# Antibody substitutions against a YchJ-like domain

The target was a YchJ-like middle NTF2-like domain-containing protein from Cyanobacteriota.

Target sequence: MPGGFANATASDQQPCPCGGGCYGRCCAPMHRGERQALTAEQLMRSRYSAFVRGEVDYLLATHPEPGLGVVRRRRELQRSCRQLRWLGLTIREVRAGGPQDLEGIVRFEARHQGGVLRETSLFQRRDGRSDGAWLYIRALEEPFE

Starting antibody Fv, numbered sequentially along each chain: VH: QVQLVQSGAEVKKPGSSVKVSCKASGGSVSNFAISWVRQAPGQGLEWMGWILSLMVTRNYAQKFQGRVIITADESSNTAYMELNSLKSEDTAVYYCAKSANYDDDGVYYSSATHLDIWGQGTMVTVSS VL: DIVLTQTPLSLPVSLGDQASISCRSSQSSSSSNSNSRLHWYLQKPGQSPKLLIYKASNRASGVPDRFSGSGSGTDFTLKISRVEAEDLGVYFCSQVSYDITFTFGAGTKLELK

In silico complex, binder last:
């Protein structure tokens, strides 16, 4: 929790949807463009929180889809964020995706009112650079046991 | 249970675009991945791509990258496949098909898996 | 990309025959503890494909027990113990790679002699 700051917003003092403490000290700085995710896991957690909070610009910026128009992508994300009530996130496995890696894989379960989404997600650095922003690239086909 | 009903046949000229719809009933399009598969006359099956609208996750076969756009609209419970810059070799029946859920508990994979329910197909003919 | 090679491409039968269709993948399954990503579909004349067998050996709902699938790694087989008229059509195997490539074999046409 932000400790006694008079200008913190009410949402900053609430639990972060991803389970990482107060929103203002967890995912909010990334949603506001004040810092980038340092790891693939951080990016995954921040994207989950963005879906919960309707941070559509963050979702657009962290998932490049060349060849699709931004109006179409924005509309899709806005509908997704309105449609579902997310209930929690569990990270099951992380492969690479550290501060010095170019690629990372995060396997997670995201609970919502209709069931549980299980995904193995691929993350890569922008332009293949070690100082590039982490980006969500795509889902991978990997069965859960 | 789930049924997929596709839009009607279309005749198109080379260089134009087509947008095929796939309306789901008996389940929400947000709860399963939709793949698009085409079949040229007398030919086999060719996967084009998929979408899972839950977190707006999609992927395309490399052959169609840059020409295909796969989308979904939860309000009408309909998935769409748009193919641009049509050529005569794009003449085919286009199918939508849903990926199976992994468990009865509503667990969903976000990638394409086995396709348990198929639409009736949409014939697209590209001729001058 | 995965290449799935089906043999034979055409399989003439008499009703009541046993039939066997092979599918070979250029790429093996990713895990020894996972179900195979190899699936079988039947497309009857004039119809959409329908799921027949999933994860190498599991029959889809409503599929008669005369259909069985087996195999692992790169080699998979679909068997029909006694062919009936409604079994005629084209059989496709399919596999999804880790890199999200969904591939079909060329098909095996099961037809009357």
């Amino acid at each position: 929790m932000p400790g006694g700051f008079a200008n913190a917003t009410a949402s900053d003092q609430q639990p972060c949807p991803c389970g990482g403490g107060c929103y203002g000290r967890c995912c909010a700085p990334m949603h506001r463009g004040e810092r980038q995710a340092l790891t693939a896991e951080q990016l995954m957690r921040s994207r989950y929180s963005a879906f919960v909070r309707g941070e559509v610009d963050y979702l657009l910026a962290t998932h490049p889809e060349p060849g699709l128009g931004v109006v179409r992508r924005r509309r899709e994300l806005q509908r997704s964020c309105r449609q579902l009530r997310w209930l929690g996130l569990t990270i099951r496995e992380v492969r690479a995706g550290g501060p010095q890696d170019l690629e990372g894989i995060v396997r997670f379960e995201a609970r919502h009112q209709g069931g549980v989404l299980r995904e193995t997600s691929l993350f890569q650095r922008r332009d293949g650079r070690s100082d590039g922003a982490w980006l969500y690239i795509r889902a991978l086909e990997e069965p859960f046991e | 249970q789930v049924q997929l009903v596709q839009s009607g046949a279309e005749v198109k000229k080379p260089g134009s675009s087509v947008k095929v719809s796939c309306k789901a009933s008996g389940g929400s399009v947000s709860n399963f991945a939709i793949s698009w598969v085409r079949q040229a006359p007398g030919q086999g099956l060719e996967w084009m791509g998929w979408i899972l609208s839950l977190m707006v996750t999609r992927n395309y076969a490399q052959k169609f990258q840059g020409r295909v756009i796969i989308t979904a609209d939860e309000s009408s419970n309909t998935a769409y496949m748009e193919l641009n810059s049509l050529k005569s070799e794009d003449t085919a029946v286009y199918y939508c098909a849903k990926s199976a859920n992994y468990d009865d508990d509503g667990v969903y994979y976000s990638s394409a898996t086995h396709l348990d329910i198929w639409g009736q197909g949409t014939m697209v003919t590209v001729s001058s | 990309d995965i290449v799935l090679t089906q043999t034979p491409l055409s399989l003439p039968v008499s009703l009541g025959d046993q039939a066997s269709i092979s599918c070979r993948s250029s790429q093996s399954s990713s895990s020894s503890n996972s179900n195979s990503r190899l699936h079988w579909y039947l497309q009857k004349p004039g119809q959409s494909p329908k799921l027949l067998i999933y994860k190498a050996s599991n029959r889809a709902s409503g599929v008669p027990d005369r259909f069985s699938g087996s195999g692992s790694g790169t080699d998979f087989t679909l068997k029909i113990s006694r062919v009936e008229a409604e079994d005629l059509g084209v059989y496709f195997c399919s596999q999804v790679s880790y890199d999200i490539t969904f591939t079909f074999g060329a098909g095996t046409k099961l037809e009357l002699k």

Every structure and outcome here was computed, and none was measured.

Trial 1. Methionine replaced heavy-chain Tyr108, backbone-bonded to the target's Val116 and Arg118, and arginine replaced light-chain Tyr98, which met target Glu141 and Glu142. Predicted affinity rose, and both were kept. The backbone hydrogen bonds survived, and Met108 added packing on target Leu117, a possible source of the gain.

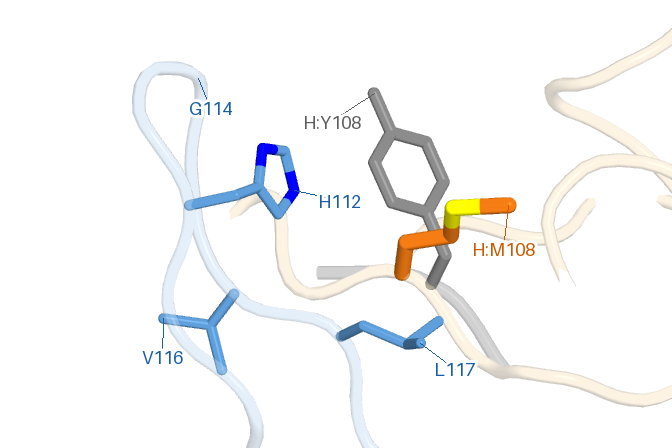
Heavy-chain methionine (orange) in place of Tyr108 (gray), with target His112, Gly114, Val116 and Leu117 (blue). Dashes in these pictures mark polar contacts in a single prediction; the description keeps to bonds found in a majority of the models.

Trial 2. Histidine replaced heavy-chain Met55, which lay against the target's Phe51, Trp86 and Leu117, and lysine replaced light-chain Ile100, beside target Leu140 and Glu141. Predicted affinity fell sharply. Lys100 gained a salt bridge to Glu141, but His55 retained only Leu117. A rigid, polar ring probably suited this hydrophobic patch poorly.

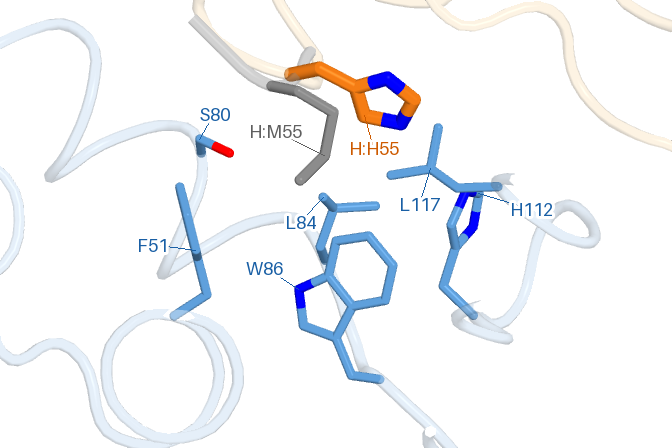
Histidine in place of heavy-chain Met55, with target Phe51, Trp86 and Leu117.

Trial 3. Alanine replaced heavy-chain Ser53, which grazed the target's Ser80, and asparagine replaced heavy-chain Ser111, which brushed target Leu140 and Glu142. The pair lowered predicted affinity. Ala53 remained marginal and Asn111 packed against target Glu141, leaving the decline unexplained.

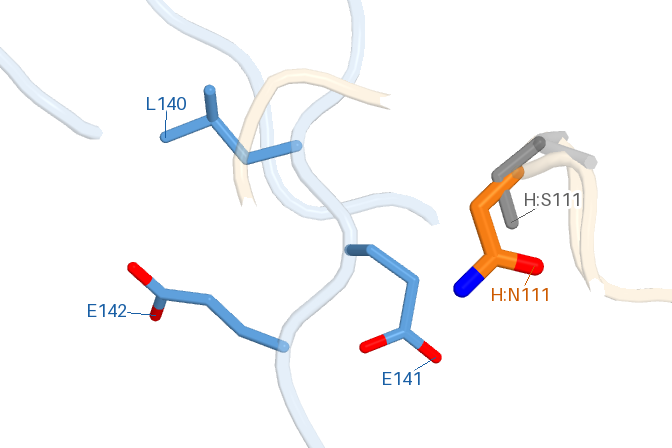
Asparagine in place of heavy-chain Ser111, with target Leu140, Glu141 and Glu142.

Trial 4. Tryptophan replaced heavy-chain Thr57, hydrogen-bonded to the target's Tyr136, and asparagine replaced heavy-chain Arg58, salt-bridged to target Glu65 and Glu76. Predicted affinity fell. Trp57 covered target Glu119, Tyr136 and Ala139, but the antibody shifted, losing the salt bridges and heavy-chain Met108's backbone bonds. Added bulk or lost charge could have been responsible.

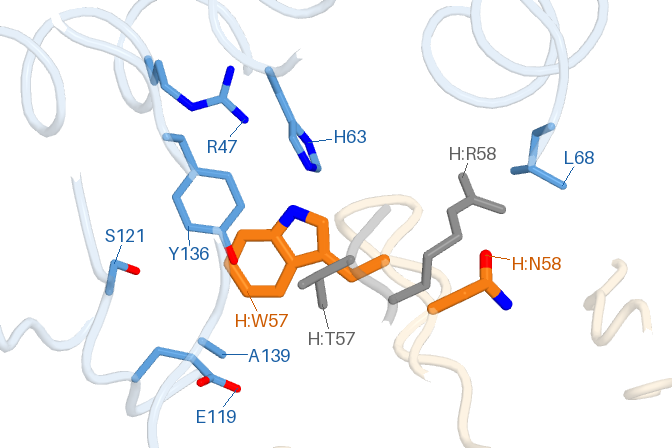
Tryptophan and asparagine in place of heavy-chain Thr57 and Arg58, with target Leu68, Glu119, Tyr136 and Ala139.

Trial 5. Glycine replaced heavy-chain Arg58, which lay on the target's Leu68 while pairing with Glu65 and Glu76. Arginine replaced light-chain Ser97, at the fringe of target Glu141. A large fall in predicted affinity followed. Gly58 made no lasting contact and Arg97 stayed peripheral, suggesting that the lost packing and charge pairing mattered.

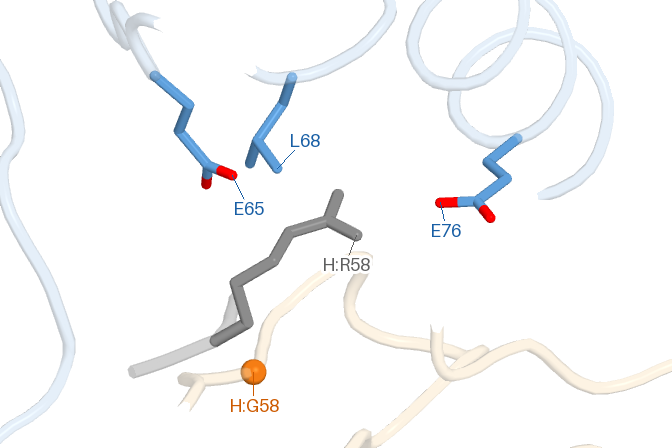
Glycine in place of heavy-chain Arg58, with target Glu65, Leu68 and Glu76.

Trial 6. Isoleucine replaced heavy-chain Ser30, hydrogen-bonded to the target's Gln83, and methionine replaced heavy-chain Leu54, which rested on target Leu84. Predicted affinity held level, and neither was kept. Ile30 traded its bond for packing, while Met54 also reached target Trp86, His112 and Leu117. The extra contact may only have offset the lost bond.

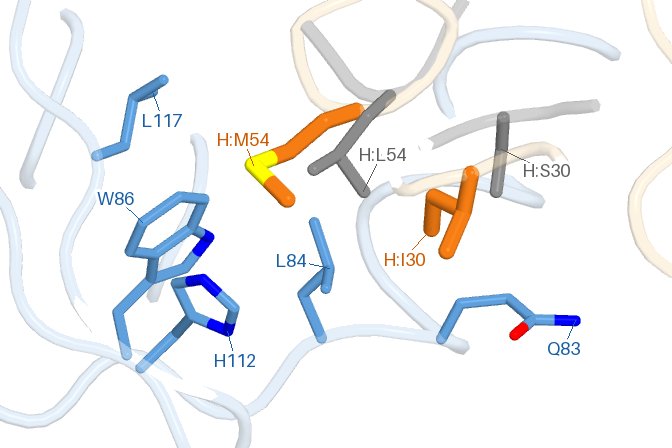
Isoleucine and methionine in place of heavy-chain Ser30 and Leu54, with target Gln83, Leu84, Trp86 and Leu117.

Trial 7. Glutamine replaced heavy-chain Leu54, whose backbone bonded to the target's Ser80, and leucine replaced light-chain Val96, which skimmed target Glu141. With predicted affinity essentially unchanged, the trial 1 design stayed. Leu96 packed on Glu141, and Gln54 kept the bond while touching target Leu84, His112 and Leu117. The site apparently tolerated a long, neutral polar side chain.

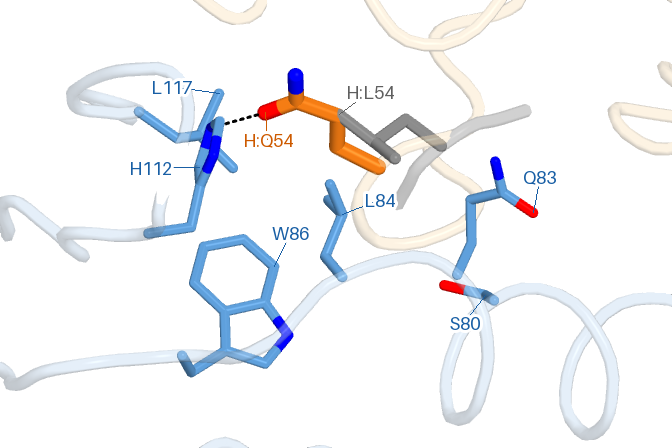
Glutamine in place of heavy-chain Leu54, with target Ser80, Leu84, His112 and Leu117.

Trial 8. Leucine replaced heavy-chain Thr57, the partner of the target's Tyr136, and glutamine replaced heavy-chain Ser110, hydrogen-bonded to target Arg118 and Glu119. Predicted affinity rose, making this the best design so far. Gln110 only brushed the strand from target Val116 to Arg118, but Leu57 packed on Tyr136 and heavy-chain Leu54 reached target His112 and Leu117. Better nonpolar packing may have outweighed the lost bonds.

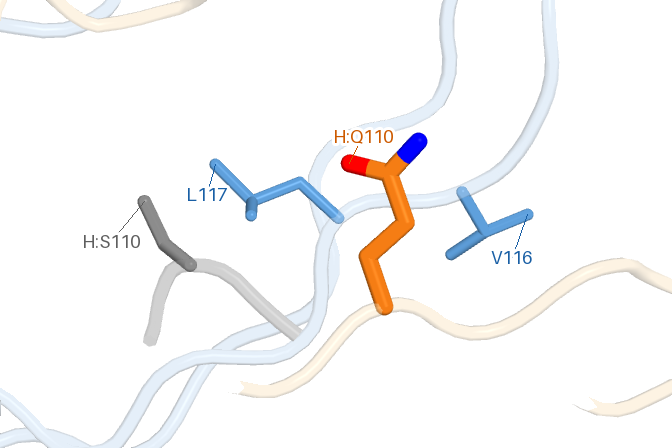
Glutamine in place of heavy-chain Ser110, with target Val116 and Leu117 and the old binder laid onto the new pose.

Trial 9. Aspartate replaced heavy-chain Leu54, nestled among the target's Leu84, Trp86, His112 and Leu117, and serine replaced heavy-chain Leu57, against target Tyr136. Predicted affinity fell steeply, and the antibody could no longer be placed reliably. Removing both leucines and bringing a charge to a largely nonpolar patch were plausible causes.

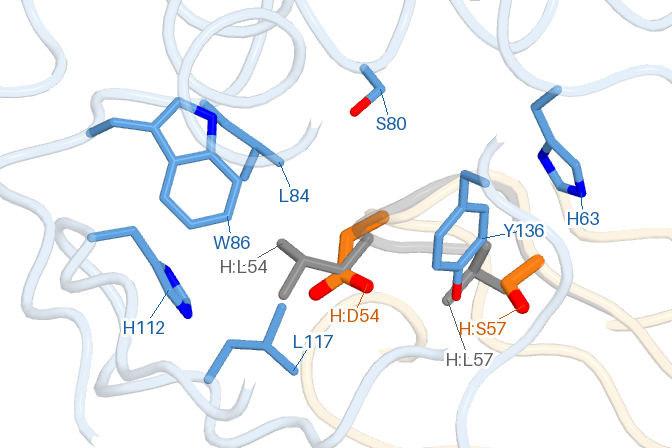
Aspartate and serine in place of heavy-chain Leu54 and Leu57, laid onto the earlier pose, with target Leu84, Trp86, Leu117 and Tyr136.

Trial 10. Lysine replaced heavy-chain Arg58, which met the target's Leu68 and Glu76, and tryptophan replaced heavy-chain Met108, backbone-bonded to target Val116. There was a large drop in predicted affinity. Lys58 preserved the Glu76 salt bridge but left Leu68, and Trp108 packed on Val116 without the bond. Either loss could have mattered.

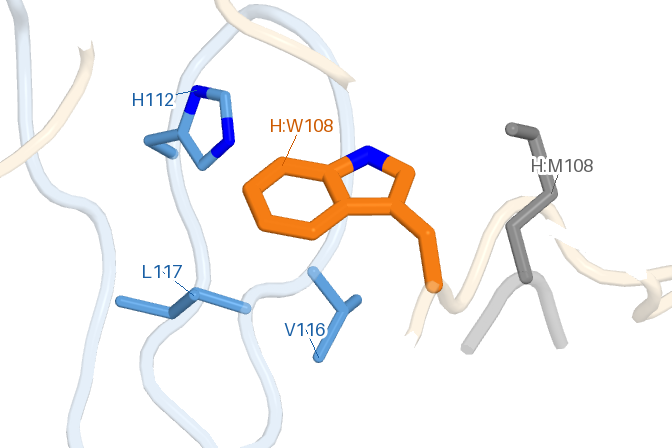
Tryptophan in place of heavy-chain Met108, with target His112, Val116 and Leu117 and the old binder laid onto the new pose.

Trial 11. Isoleucine replaced light-chain Asn33, against the target's Pro143, and glutamate replaced light-chain Arg98, which packed on target Leu140 and salt-bridged Glu142. Predicted affinity fell a long way. Ile33 lost contact, and Glu98 kept only the backbone bond to target Glu141. The neighbouring target glutamates probably repelled the new negative charge.

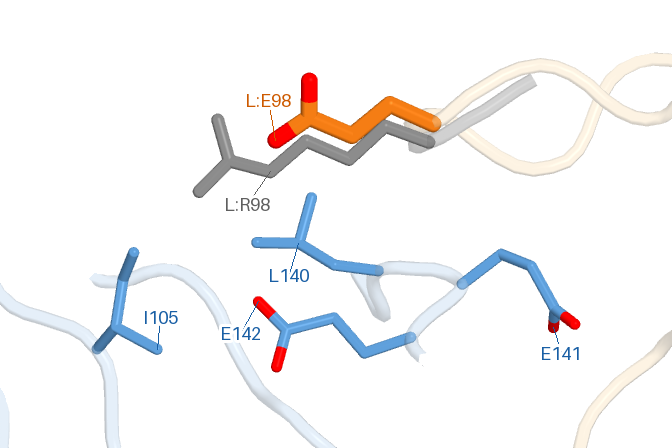
Glutamate in place of light-chain Arg98, with target Leu140, Glu141 and Glu142.

Trial 12. Isoleucine replaced heavy-chain Ala112, just within reach of the target's Glu141, and phenylalanine replaced light-chain Asp99, salt-bridged to target Arg138. Predicted affinity rose, and both were carried forward. Ile112 remained peripheral, while Phe99 lay against Arg138 and target Leu140. Heavy-chain Gln110 also gained hydrogen bonds to the backbone of target Gly114 and Val116. Together these contacts may have outweighed the salt bridge.

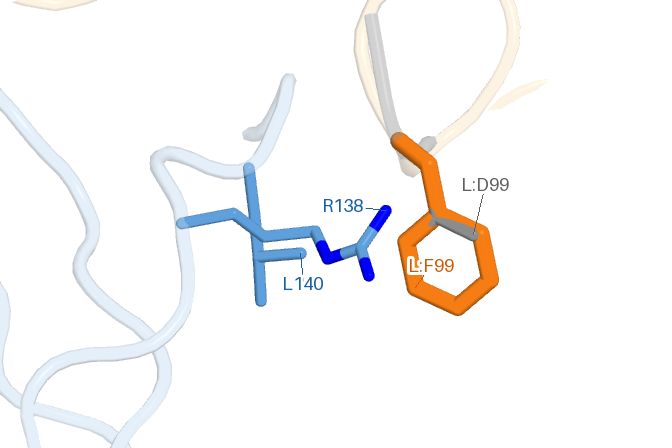
Phenylalanine in place of light-chain Asp99, with target Arg138 and Leu140.

Trial 13. Alanine replaced heavy-chain Val56, against the target's helical Glu76 and Leu77, and serine replaced heavy-chain Gln110, whose partners ran from target His112 to Arg118. Predicted affinity declined. Ala56 still touched the helix, but Ser110 retained only the backbone bonds to Val116 and Arg118. Serine was probably too short to reach His112 and Gly114.

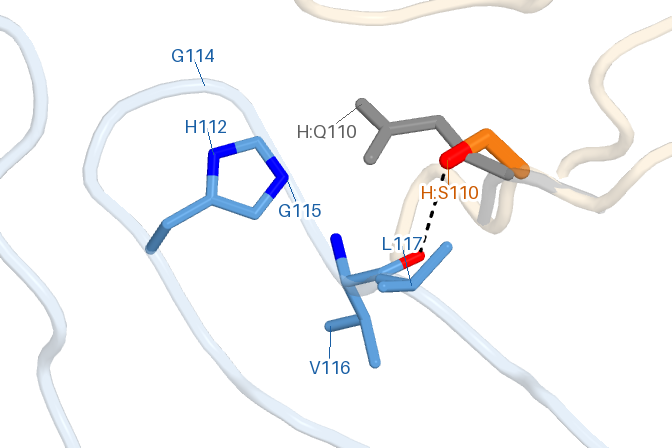
Serine in place of heavy-chain Gln110, with target His112, Gly114, Val116 and Leu117.

Trial 14. Threonine replaced light-chain Ser30, which had no stable target contact, and tyrosine replaced light-chain Arg98, salt-bridged to the target's Glu142. Predicted affinity scarcely moved, and neither was adopted. Thr30 stayed clear, while Tyr98 packed on target Leu140 and hydrogen-bonded to Glu142. A positive charge therefore seemed dispensable here.

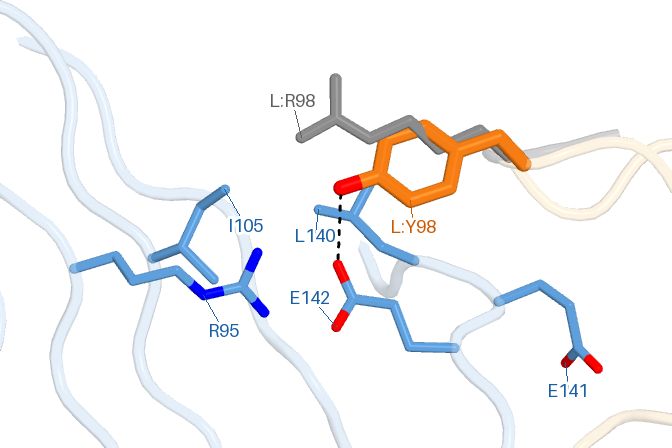
Tyrosine in place of light-chain Arg98, with target Leu140, Glu141 and Glu142.

Trial 15. Asparagine replaced heavy-chain Val56, on the target's Glu76 and Leu77, and lysine replaced light-chain Ser32, which lacked a steady partner. The pair sharply lowered predicted affinity. Lys32 found no partner either, and Asn56 lost Glu76. Heavy-chain Leu54 and Glu74 also lost their bonds to target Ser80 and Arg79, suggesting that the polar amide unsettled packing along this helix.

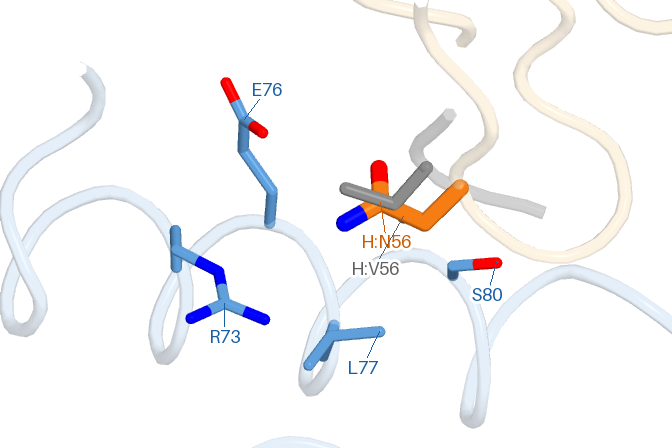
Asparagine in place of heavy-chain Val56, with target Glu76, Leu77 and Ser80.

Trial 16. Alanine replaced heavy-chain Val56, beside the target's Glu76 and Leu77, and tyrosine replaced light-chain Arg37, hydrogen-bonded to the backbone of target Glu141. Predicted affinity fell. Tyr37 preserved that bond and added target Pro143, but Ala56 touched only Leu77. Alanine may have underfilled the site, although the lost positive charge could also have contributed.

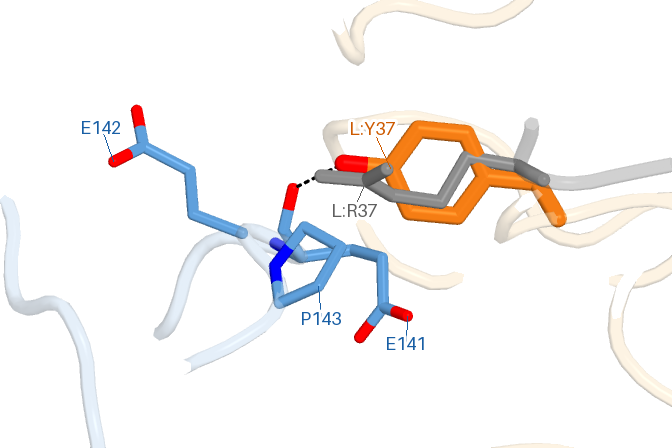
Tyrosine in place of light-chain Arg37, with target Glu141, Glu142 and Pro143.

Trial 17. Tyrosine replaced heavy-chain Met108, backbone-bonded to the target's Val116, and aspartate replaced light-chain Phe99, against target Arg138 and Leu140. Restoring these starting residues lowered predicted affinity. Tyr108 kept the bond, and Asp99 regained its salt bridge but lost Leu140, again hinting that packing was worth more there than charge pairing.

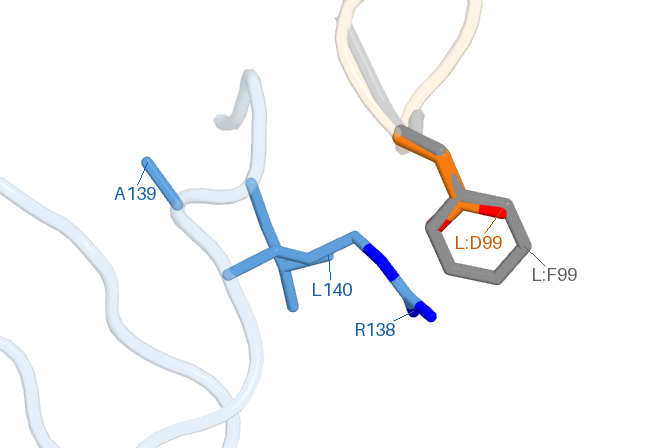
Aspartate in place of light-chain Phe99, with target Arg138, Ala139 and Leu140.

The best design overall came from trial 12, with a confidently modelled interface and predicted affinity far above the start. It carried heavy-chain Leu57, Met108, Gln110 and Ile112, and light-chain Arg98 and Phe99.

Final sequence: VH: QVQLVQSGAEVKKPGSSVKVSCKASGGSVSNFAISWVRQAPGQGLEWMGWILSLMVLRNYAQKFQGRVIITADESSNTAYMELNSLKSEDTAVYYCAKSANYDDDGVMYQSITHLDIWGQGTMVTVSS VL: DIVLTQTPLSLPVSLGDQASISCRSSQSSSSSNSNSRLHWYLQKPGQSPKLLIYKASNRASGVPDRFSGSGSGTDFTLKISRVEAEDLGVYFCSQVSRFITFTFGAGTKLELK

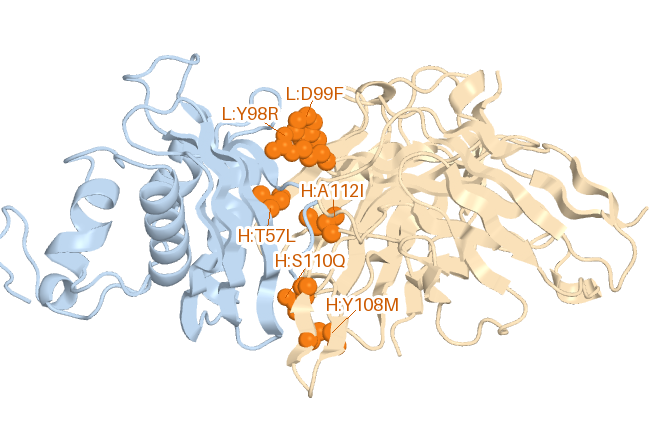
The final complex, with the target pale blue, the binder pale orange and side chains that differ from the start as orange spheres.

Because substitutions came in pairs, individual preferences remained inferences. In heavy-chain CDR-H2, the predictions favored a long uncharged residue at 54 and methionine at 55 for the hydrophobic patch around target Trp86 and Leu117. They also favored valine at 56 against target Leu77, leucine at 57 against Tyr136, and arginine at 58 spanning Leu68 and Glu76. In CDR-H3, they favored backbone pairing with the target's Val116 to Arg118 strand, with methionine at 108 and glutamine at 110, which reached target His112 and Gly114. In light-chain CDR-L3, they favored arginine or tyrosine at 98 beside target Glu142, and phenylalanine at 99 over Arg138 and Leu140.

The predictions argued against aspartate at heavy-chain 54, histidine at 55, smaller or polar residues at 56, loss of arginine at 58, tryptophan at 57 or 108, and negative charge at light-chain 98.